# Shaping a minibinder against a nucleotide pyrophosphohydrolase

The target, a nucleotide pyrophosphohydrolase: MEQLINNIEQWSTERGLHEGSPIRQFDKLVEEFGELVKGQNKQDKEMIKDSVGDMFIVLTIMVQQIKKIMKIEDSDPLMQSAVIFSYILRDVELNTVDYILTLGELGDKLLVFTEERTDLVSLSYILTKITDLIALLDVTAHFNNTDIKTCVQQAYDEIKNRKGKIIDGKFIKEADL

The starting minibinder: RRRRRRRYLEWRIAVAIAFIGLLRLNIRFLPRANIDEEKKAKKKKILEEKLKEIKEELAELEEELEEEEEEEE

Predicted starting complex, target first:
């Protein structure tokens, strides 16, 4: 998992995604969450797995963006450790509300988190909500008879050679240009 | 320079707080788990022991941050 996270961060850096804004990254997170719910409603396990992997990648890039704002160069394994600490939740069936409450609280704090305003309270709250979301993704993967590493590896394998450009803060595939 | 160290300490404190929150989330969700009550009790005890360990680490980090802030003032 650690190496996979490092590969995602390198992929993001090569494409300048790490320089994006966390609140714009949050929009992408919400989009992928909508696809997760769609997969659950259709009982489409492949769509669920794809969404879990995509949401993890989106969150990995968001943490990268937050570290840039904080001017942190340390390779703190926040994302990897969050997966480990989801120990008990794997025996729980989640619902949409569990995600929505966490997403709403995260978005609220991201709106005001800027390079000029990086107070400890806001940072702590943001990281808490990100780690909560990672734990919820791990539980969702487990409930669907897979694991979060497999979901993330599959999502990364799909994007690692993807060609395209960033237009208006969004990645657009070469085929859609 | 001192701002880099302060920011590093703030980051580590925020991470410790996030993991405390994550362990508390696990405890909050425990009643919803599809396992028997004996297993719930054992898992809860493990979570509470881990929580104590991270709280001790957090206290050490907060002390370091206070020392850093006193040197800045």
């Amino acid at each position: 998992m650690e190496q996979l996270i490092n590969n995602i961060e390198q992929w993001s850096t090569e494409r300048g995604l790490h320089e994006g804004s966390p609140i714009r990254q949050f929009d992408k997170l919400v989009e992928e969450f909508g696809e997760l719910v769609k997969g659950q409603n259709k009982q489409d396990k492949e769509m669920i797995k794809d969404s879990v992997g995509d949401m993890f990648i989106v969150l990995t890039i968001m943490v990268q963006q937050i570290k840039k704002i904080m001017k942190i160069e340390d390779s703190d394994p926040l994302m990897q450790s969050a997966v480990i600490f989801s120990y008990i939740l794997r025996d729980v069936e989640l619902n949409t509300v569990d995600y929505i409450l966490t997403l709403g609280e995260l978005g609220d704090k991201l709106l005001v988190f800027t390079e000029e305003r990086t107070d400890l309270v806001s940072l702590s709250y943001i990281l808490t909500k990100i780690t909560d979301l990672i734990a919820l993704l791990d539980v969702t993967a487990h409930f669907n008879n897979t694991d979060i590493k497999t979901c993330v590896q599959q999502a990364y394998d799909e994007i690692k050679n993807r060609k395209g450009k960033i237009i208006d803060g969004k990645f657009i595939k070469e085929a859609d240009l | 320079r001192r701002r880099r160290r302060r920011r590093y300490l703030e980051w580590r404190i925020a991470v410790a707080i996030a993991f405390i929150g994550l362990l508390r989330l696990n405890i909050r969700f425990l009643p919803r788990a599809n396992i028997d009550e004996e297993k719930k009790a054992k898992k809860k005890k493990i979570l509470e022991e881990k929580l104590k360990e991270i709280k001790e680490e957090l206290a050490e980090l907060e002390e370091e941050l206070e020392e850093e802030e006193e040197e800045e003032e």

All structures here are computed models, and all binding outcomes are predictions drawn from them, not measurements.

## The first helix and the adjoining loop

Is Y8E+A18E expected to increase the binder's affinity for the target?

Result: No; a large decrease is expected, and the starting design remains the reference. Binder Tyr8 only grazes target Ile72 and Asp74, while binder Ala18 rests against target Leu127 and Thr128. The mutant cannot be placed confidently, so there are no new contacts to read. Burying a charged glutamate at position 18 is a plausible cause, though the two changes are not separated.

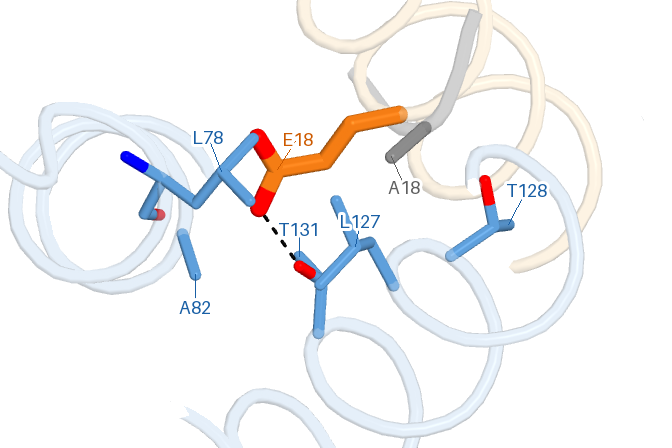
Close-up of A18E with target Leu78, Leu127, Thr128 and Thr131, showing the old side chain in gray, the new one in orange and target residues in blue. Here and below, any dashes link polar atoms that lie close in one sampled model; the description keeps to bonds found in a majority of the models.

What's the verdict on R32A+A33S?

Result: Unfavourable, with weaker predicted binding. On the target, binder Arg32 touches Val92, hydrogen-bonds to the Glu93 backbone and forms a salt bridge with Asp98. Alanine keeps none of this. In the binder's loop, Ala33 lies against target Asp91, whereas serine merely brushes target Ile88. Losing the arginine's polar contacts may be the greater cost.

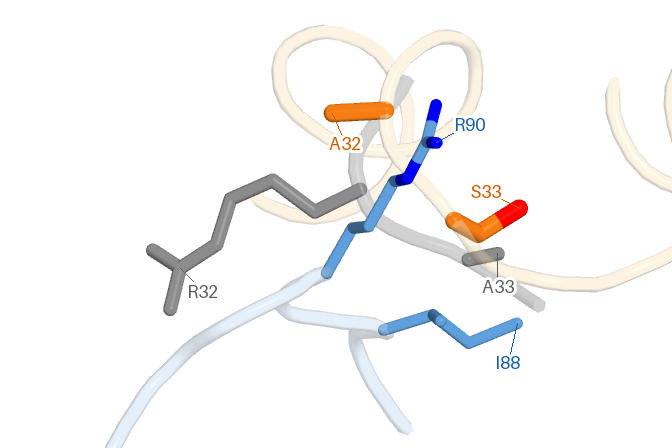
R32A+A33S with target Ile88 and Arg90, the old binder laid onto the new pose.

Is R4K likely to be harmful to binding?

Result: No, it is predicted to be neutral and is not kept. Neither arginine nor lysine holds a steady target contact here, near the start of the binder's first helix. The swap also preserves the positive charge, so presumably little is at stake.

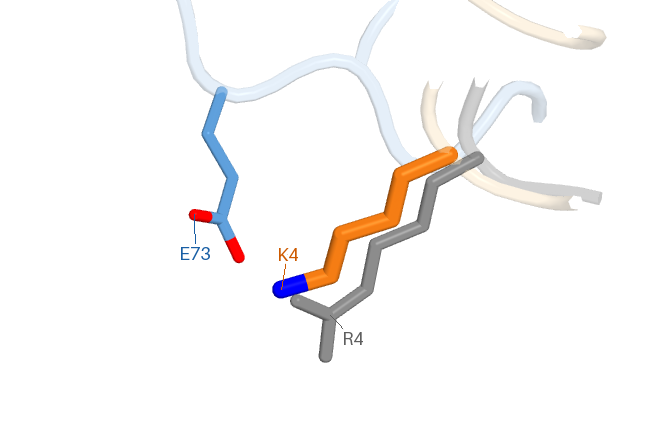
R4K with target Glu73.

Would A18S+L25Q+L47F be considered affinity-maturing?

Result: No, predicted affinity erodes sharply. Binder Ser18 meets target Leu127 and Thr128 as alanine does, but brings a hydroxyl to a partly nonpolar site. Binder Leu25 sits against target Leu89 and Asp132, while glutamine hardly reaches Asp132 and Leu136. On the binder's second helix, phenylalanine loses the contact that Leu47 makes with target Ile88. Any of these could contribute.

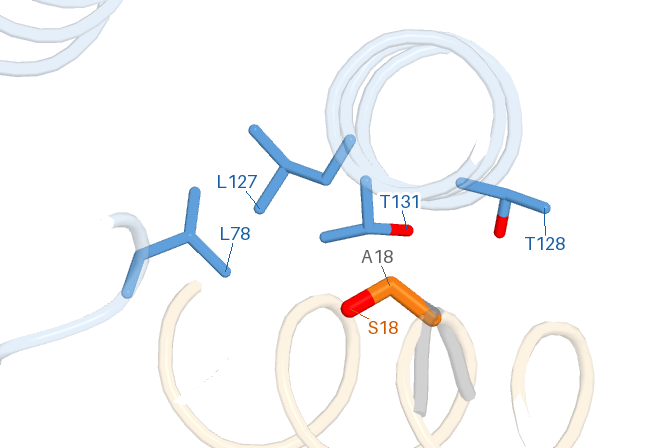
A18S with target Leu78, Leu127, Thr128 and Thr131.

## The middle of the first helix

If F19L+L25F+N26I were made, would you predict a stronger or weaker binder?

Result: Stronger, and this mutant becomes the reference. Binder Leu19 keeps the phenylalanine's contacts with target Ser81 and Phe85 but gives up Leu78. Binder Phe25 stays against target Asp132 and trades Leu89 for Leu136. Binder Asn26 touches target Ile88 and Leu89 and hydrogen-bonds to the Leu89 backbone; isoleucine instead lies against Phe85 and Leu89. Binder Leu23 also reaches target Phe85. Better hydrophobic coverage may outweigh the lost hydrogen bond, but the credit belongs to the set.

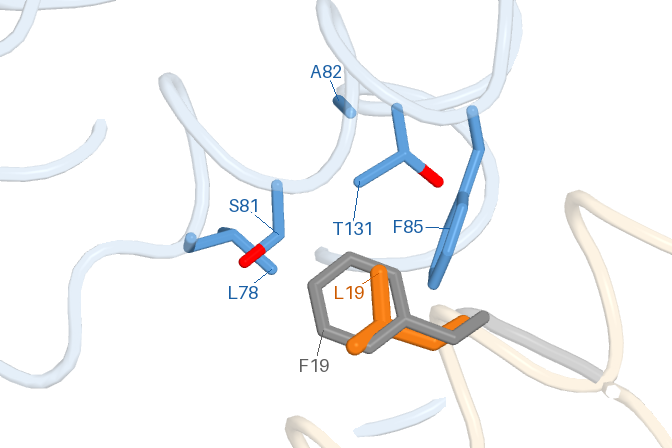
F19L with target Leu78, Ser81, Ala82, Phe85 and Thr131.

Is I13L+I54V expected to increase affinity?

Result: No; essentially no change is expected, so the reference stands. Binder position 13 touches target Leu120 with either side chain, and position 54, on the second helix, touches target Phe85 with either. Both swaps are between aliphatic residues, which these sites appear to accept.

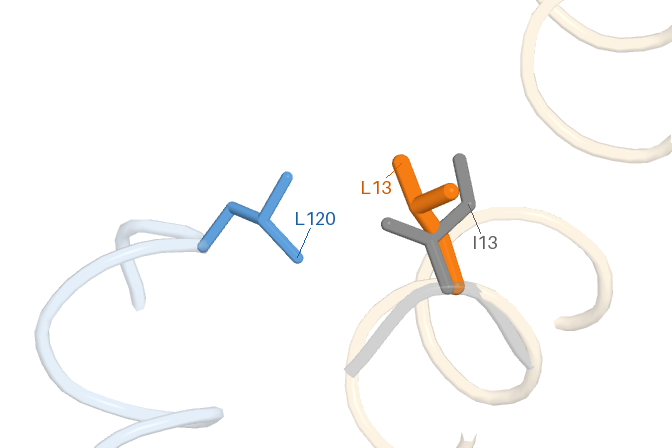
I13L with target Leu120.

What's the verdict on A14E+L19Y+L22K?

Result: Unfavourable: modelled binding weakens. Binder Glu14 keeps alanine's contacts with target Leu123 and Ser124, adds Leu120 and hydrogen-bonds to the Ser124 backbone. Binder Tyr19 hydrogen-bonds to target Ser81 and the Leu78 backbone, but leaves Phe85. Binder Leu22 nestles against target Ala82, Phe85 and Thr131; lysine keeps Thr131 and bonds to the backbone of Ala82 and Ile84, also leaving Phe85. The new hydrogen bonds probably fail to repay the cost of stripping water from charged groups and uncovering that aromatic ring.

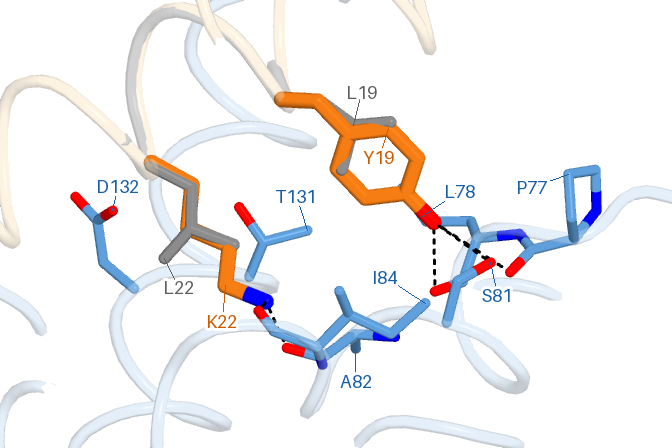
L22K and L19Y with target Pro77, Leu78, Ser81, Ala82, Ile84, Thr131 and Asp132.

Is R7L+A18V+L22I likely to be harmful to binding?

Result: Yes, it is predicted to be very harmful. Binder Arg7 only skims target Met70 and Ile72, and leucine makes no lasting contact. Binder Val18 meets target Leu78 and Ser124 in place of Leu127 and Thr128, and binder Ile22 loses target Ala82. The binder shifts, pulling its Trp11 away from target Lys67, Ile72 and Leu123. Valine and isoleucine both branch close to the backbone, and that bulk may keep the helix from seating as before.

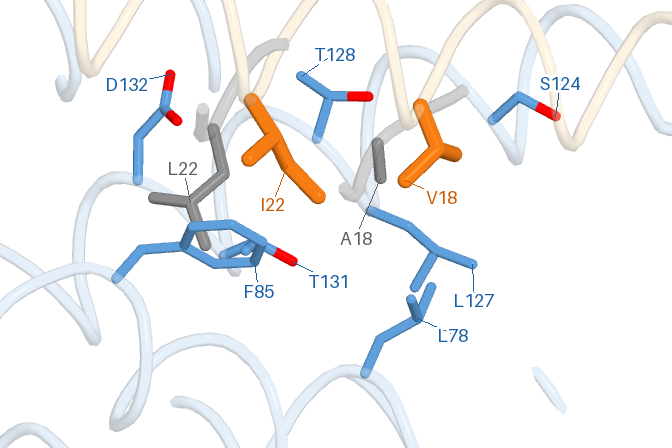
L22I and A18V with target Leu78, Phe85, Ser124, Leu127, Thr128, Thr131 and Asp132.

## The second helix and the ends of the first

Would E64A be considered an affinity-maturing change?

Result: Yes, predicted affinity rises, and the reference now includes Ala64. Neither glutamate nor alanine at this second-helix position holds any steady contact with the target. Far away, binder Trp11 gains contact with target Ile66 and Asp76, including a hydrogen bond to the aspartate. Alanine favours helices and the swap removes a negative charge, so an indirect effect is possible, but local contacts do not explain the gain.

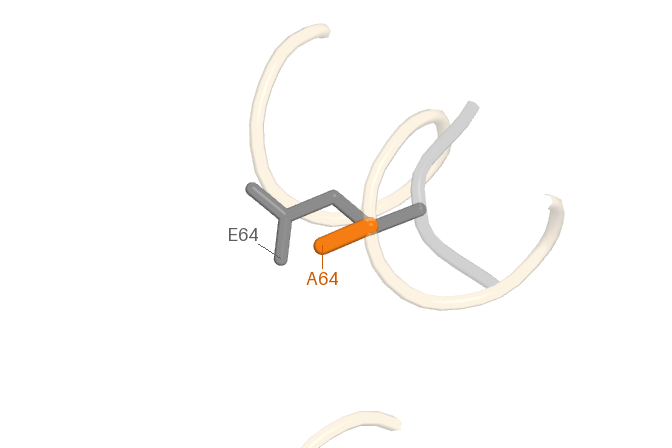
E64A, with no target residue close enough to be drawn.

If F29E+R32L were made, would you predict a stronger or weaker binder?

Result: Much weaker. Binder Phe29 spreads across target Leu89, Leu94, Asp98 and Leu136, whereas glutamate retains only Leu94. Binder Leu32 loses the arginine's salt bridge to target Asp98 and its hydrogen bond to the Glu93 backbone. The mutant thus removes a positive partner for that aspartate and puts a negative charge nearby, which probably compounds the loss of packing.

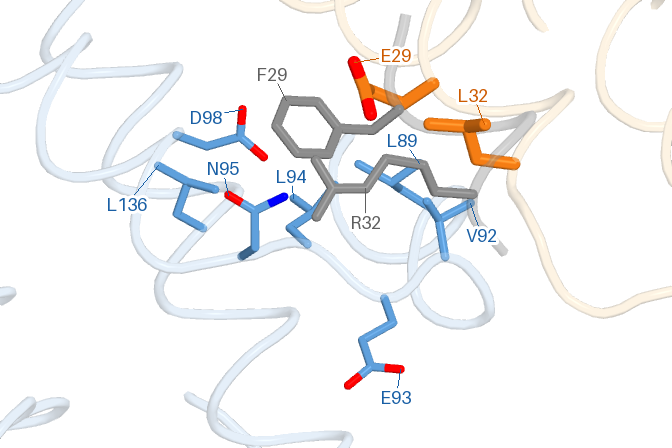
F29E+R32L with target Leu89, Val92, Glu93, Leu94, Asn95, Asp98 and Leu136.

Is E10R+L47I expected to increase affinity?

Result: Yes, an increase is expected, and both changes join the reference. Binder position 10 only grazes target Leu120, whether it is glutamate or arginine. Binder Ile47 rests on target Ile88 just as leucine does. The charge reversal or a subtly better aliphatic fit could matter, but the unchanged contacts cannot tell us which.

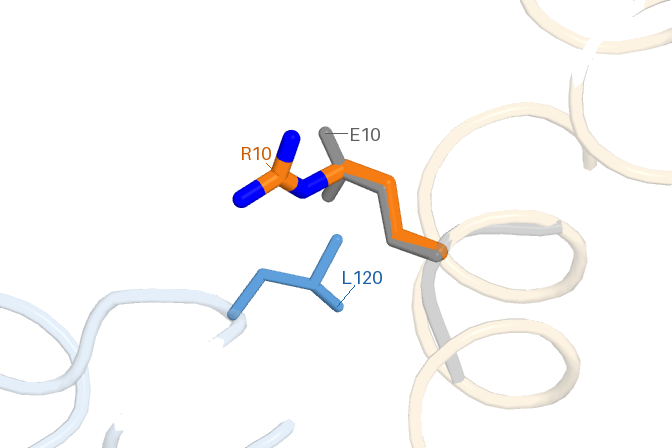
E10R with target Leu120.

## Around target Thr131, Asp91 and Asp98

What's the verdict on L22Q+I35L?

Result: Neutral. Predicted binding is about the same, and neither change is adopted. Binder Gln22 gives up leucine's contact with target Phe85, but stays against Ala82 and Thr131 and hydrogen-bonds to the backbone of both. In the binder's loop, Leu35 touches target Asp91 as isoleucine does. An uncharged amide that finds partners may roughly make up for the lost nonpolar contact.

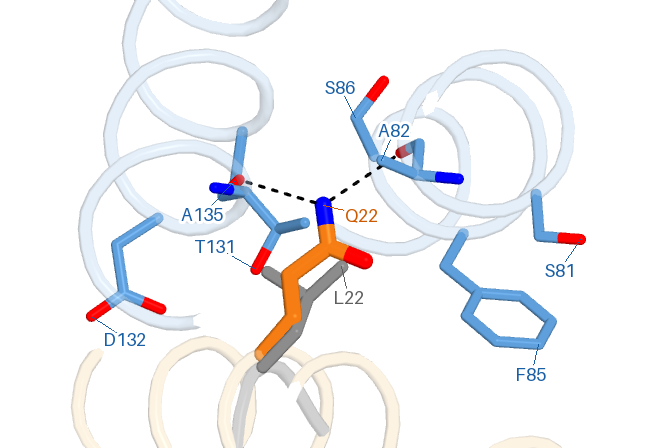
L22Q with target Ser81, Ala82, Phe85, Ser86, Thr131, Asp132 and Ala135.

Is R4K+F29K+E66A likely to be harmful to binding?

Result: No, the prediction is neutral, and the reference holds. Binder Arg4 now forms salt bridges with target Glu73 and Asp74, and lysine keeps the one to Glu73. Binder Lys29 loses phenylalanine's contacts with target Leu94 and Leu136, but still touches Leu89 and forms a salt bridge with Asp98. Binder position 66 has no steady target contact either way. Set beside the Glu29 mutant, this suggests that positive charge suits the site better, although that mutant also lacks Arg32.

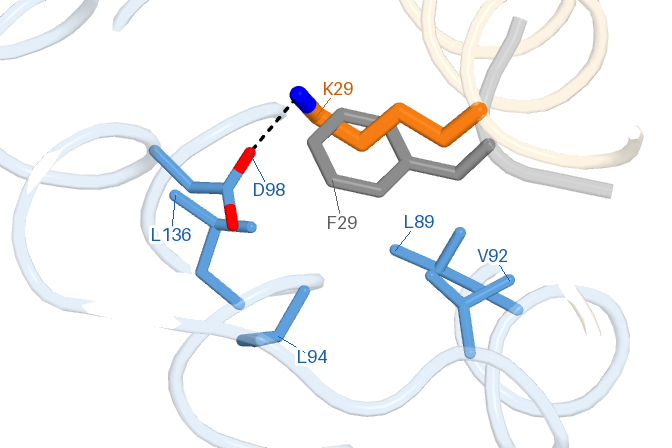
F29K with target Leu89, Val92, Leu94, Asp98 and Leu136.

Would A18D+N34Q+I47V be considered affinity-maturing?

Result: No, predicted affinity falls steeply. Binder Asp18 keeps alanine's contacts with target Leu127 and Thr128, and adds hydrogen bonds to Thr131 and the Thr128 backbone. Binder Gln34 preserves asparagine's backbone hydrogen bond with target Asp91, and binder Val47 still touches target Ile88. Elsewhere, binder Trp11, Val15 and Leu19 each lose contact with part of the target. A buried carboxylate is the likeliest culprit: every mutant that replaces Ala18 fares far worse, though none changes it alone.

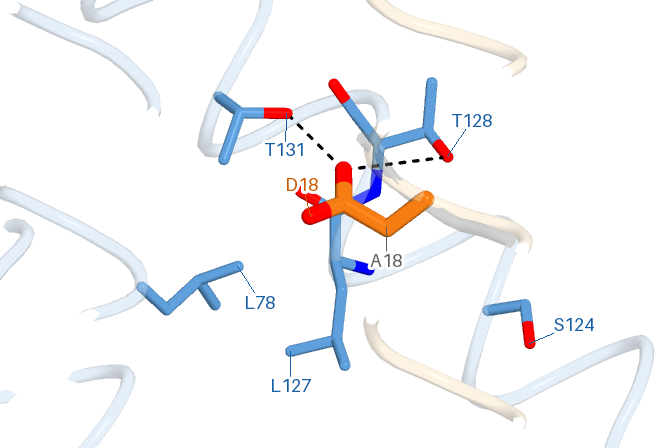
A18D with target Leu78, Ser124, Leu127, Thr128 and Thr131.

If L22Q were made alone, would you predict a stronger or weaker binder?

Result: Neither; it is comparable to the reference and is not kept. Binder Gln22 again leaves target Phe85 and bonds to the backbone of Ala82 and Thr131, this time also hydrogen-bonding to Ser86. With the change isolated, we can infer that position 22 tolerates a neutral polar side chain whose hydrogen bonds find partners.

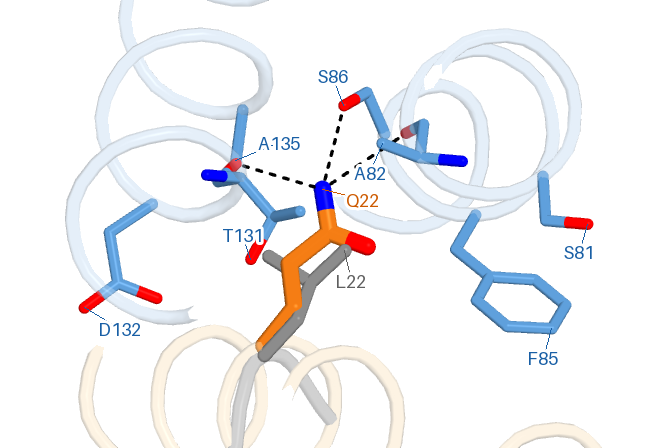
L22Q alone, with target Ser81, Ala82, Phe85, Ser86, Thr131, Asp132 and Ala135.

## What this target wants

The best design carries E10R+F19L+L25F+N26I+L47I+E64A. It has a confidently modelled interface and is predicted to bind far better than the start.

Its sequence: RRRRRRRYLRWRIAVAIALIGLLRFIIRFLPRANIDEEKKAKKKKIIEEKLKEIKEELAELEEALEEEEEEEE

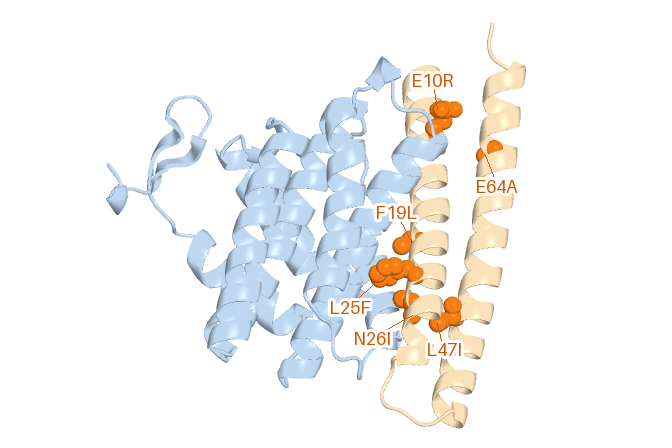
The whole final complex, with the target in pale blue, the binder in pale orange and side chains that differ from the start as orange spheres.

The predictions favour a largely nonpolar face on the binder's first helix. Binder Trp11, never varied here, sits among target Ile66, Ile72, Leu123 and Leu127 and hydrogen-bonds to Asp76. Alanine appears to suit binder positions 14 and especially 18, close against the target helix running from Leu123 to Thr128. Binder Leu19, Leu22, Leu23 and Ile26 cover target Phe85, while binder Phe25 and Phe29 reach target Leu136. From the second helix, binder Ile47 and Ile54 add aliphatic contacts with target Ile88 and Phe85, respectively.

At the edges, the models favour positive side chains facing target acids: binder Arg32 toward Asp98, and arginine or lysine at position 4 toward Glu73. Glutamine at binder position 22 and lysine at 29 appear tolerated, without predicted gain.

The predictions argue against anything larger or more polar than alanine at binder position 18, against removing Arg32, and against negative charge near target Asp98. They also discourage adding charged groups to the nonpolar core, even when those groups make new hydrogen bonds.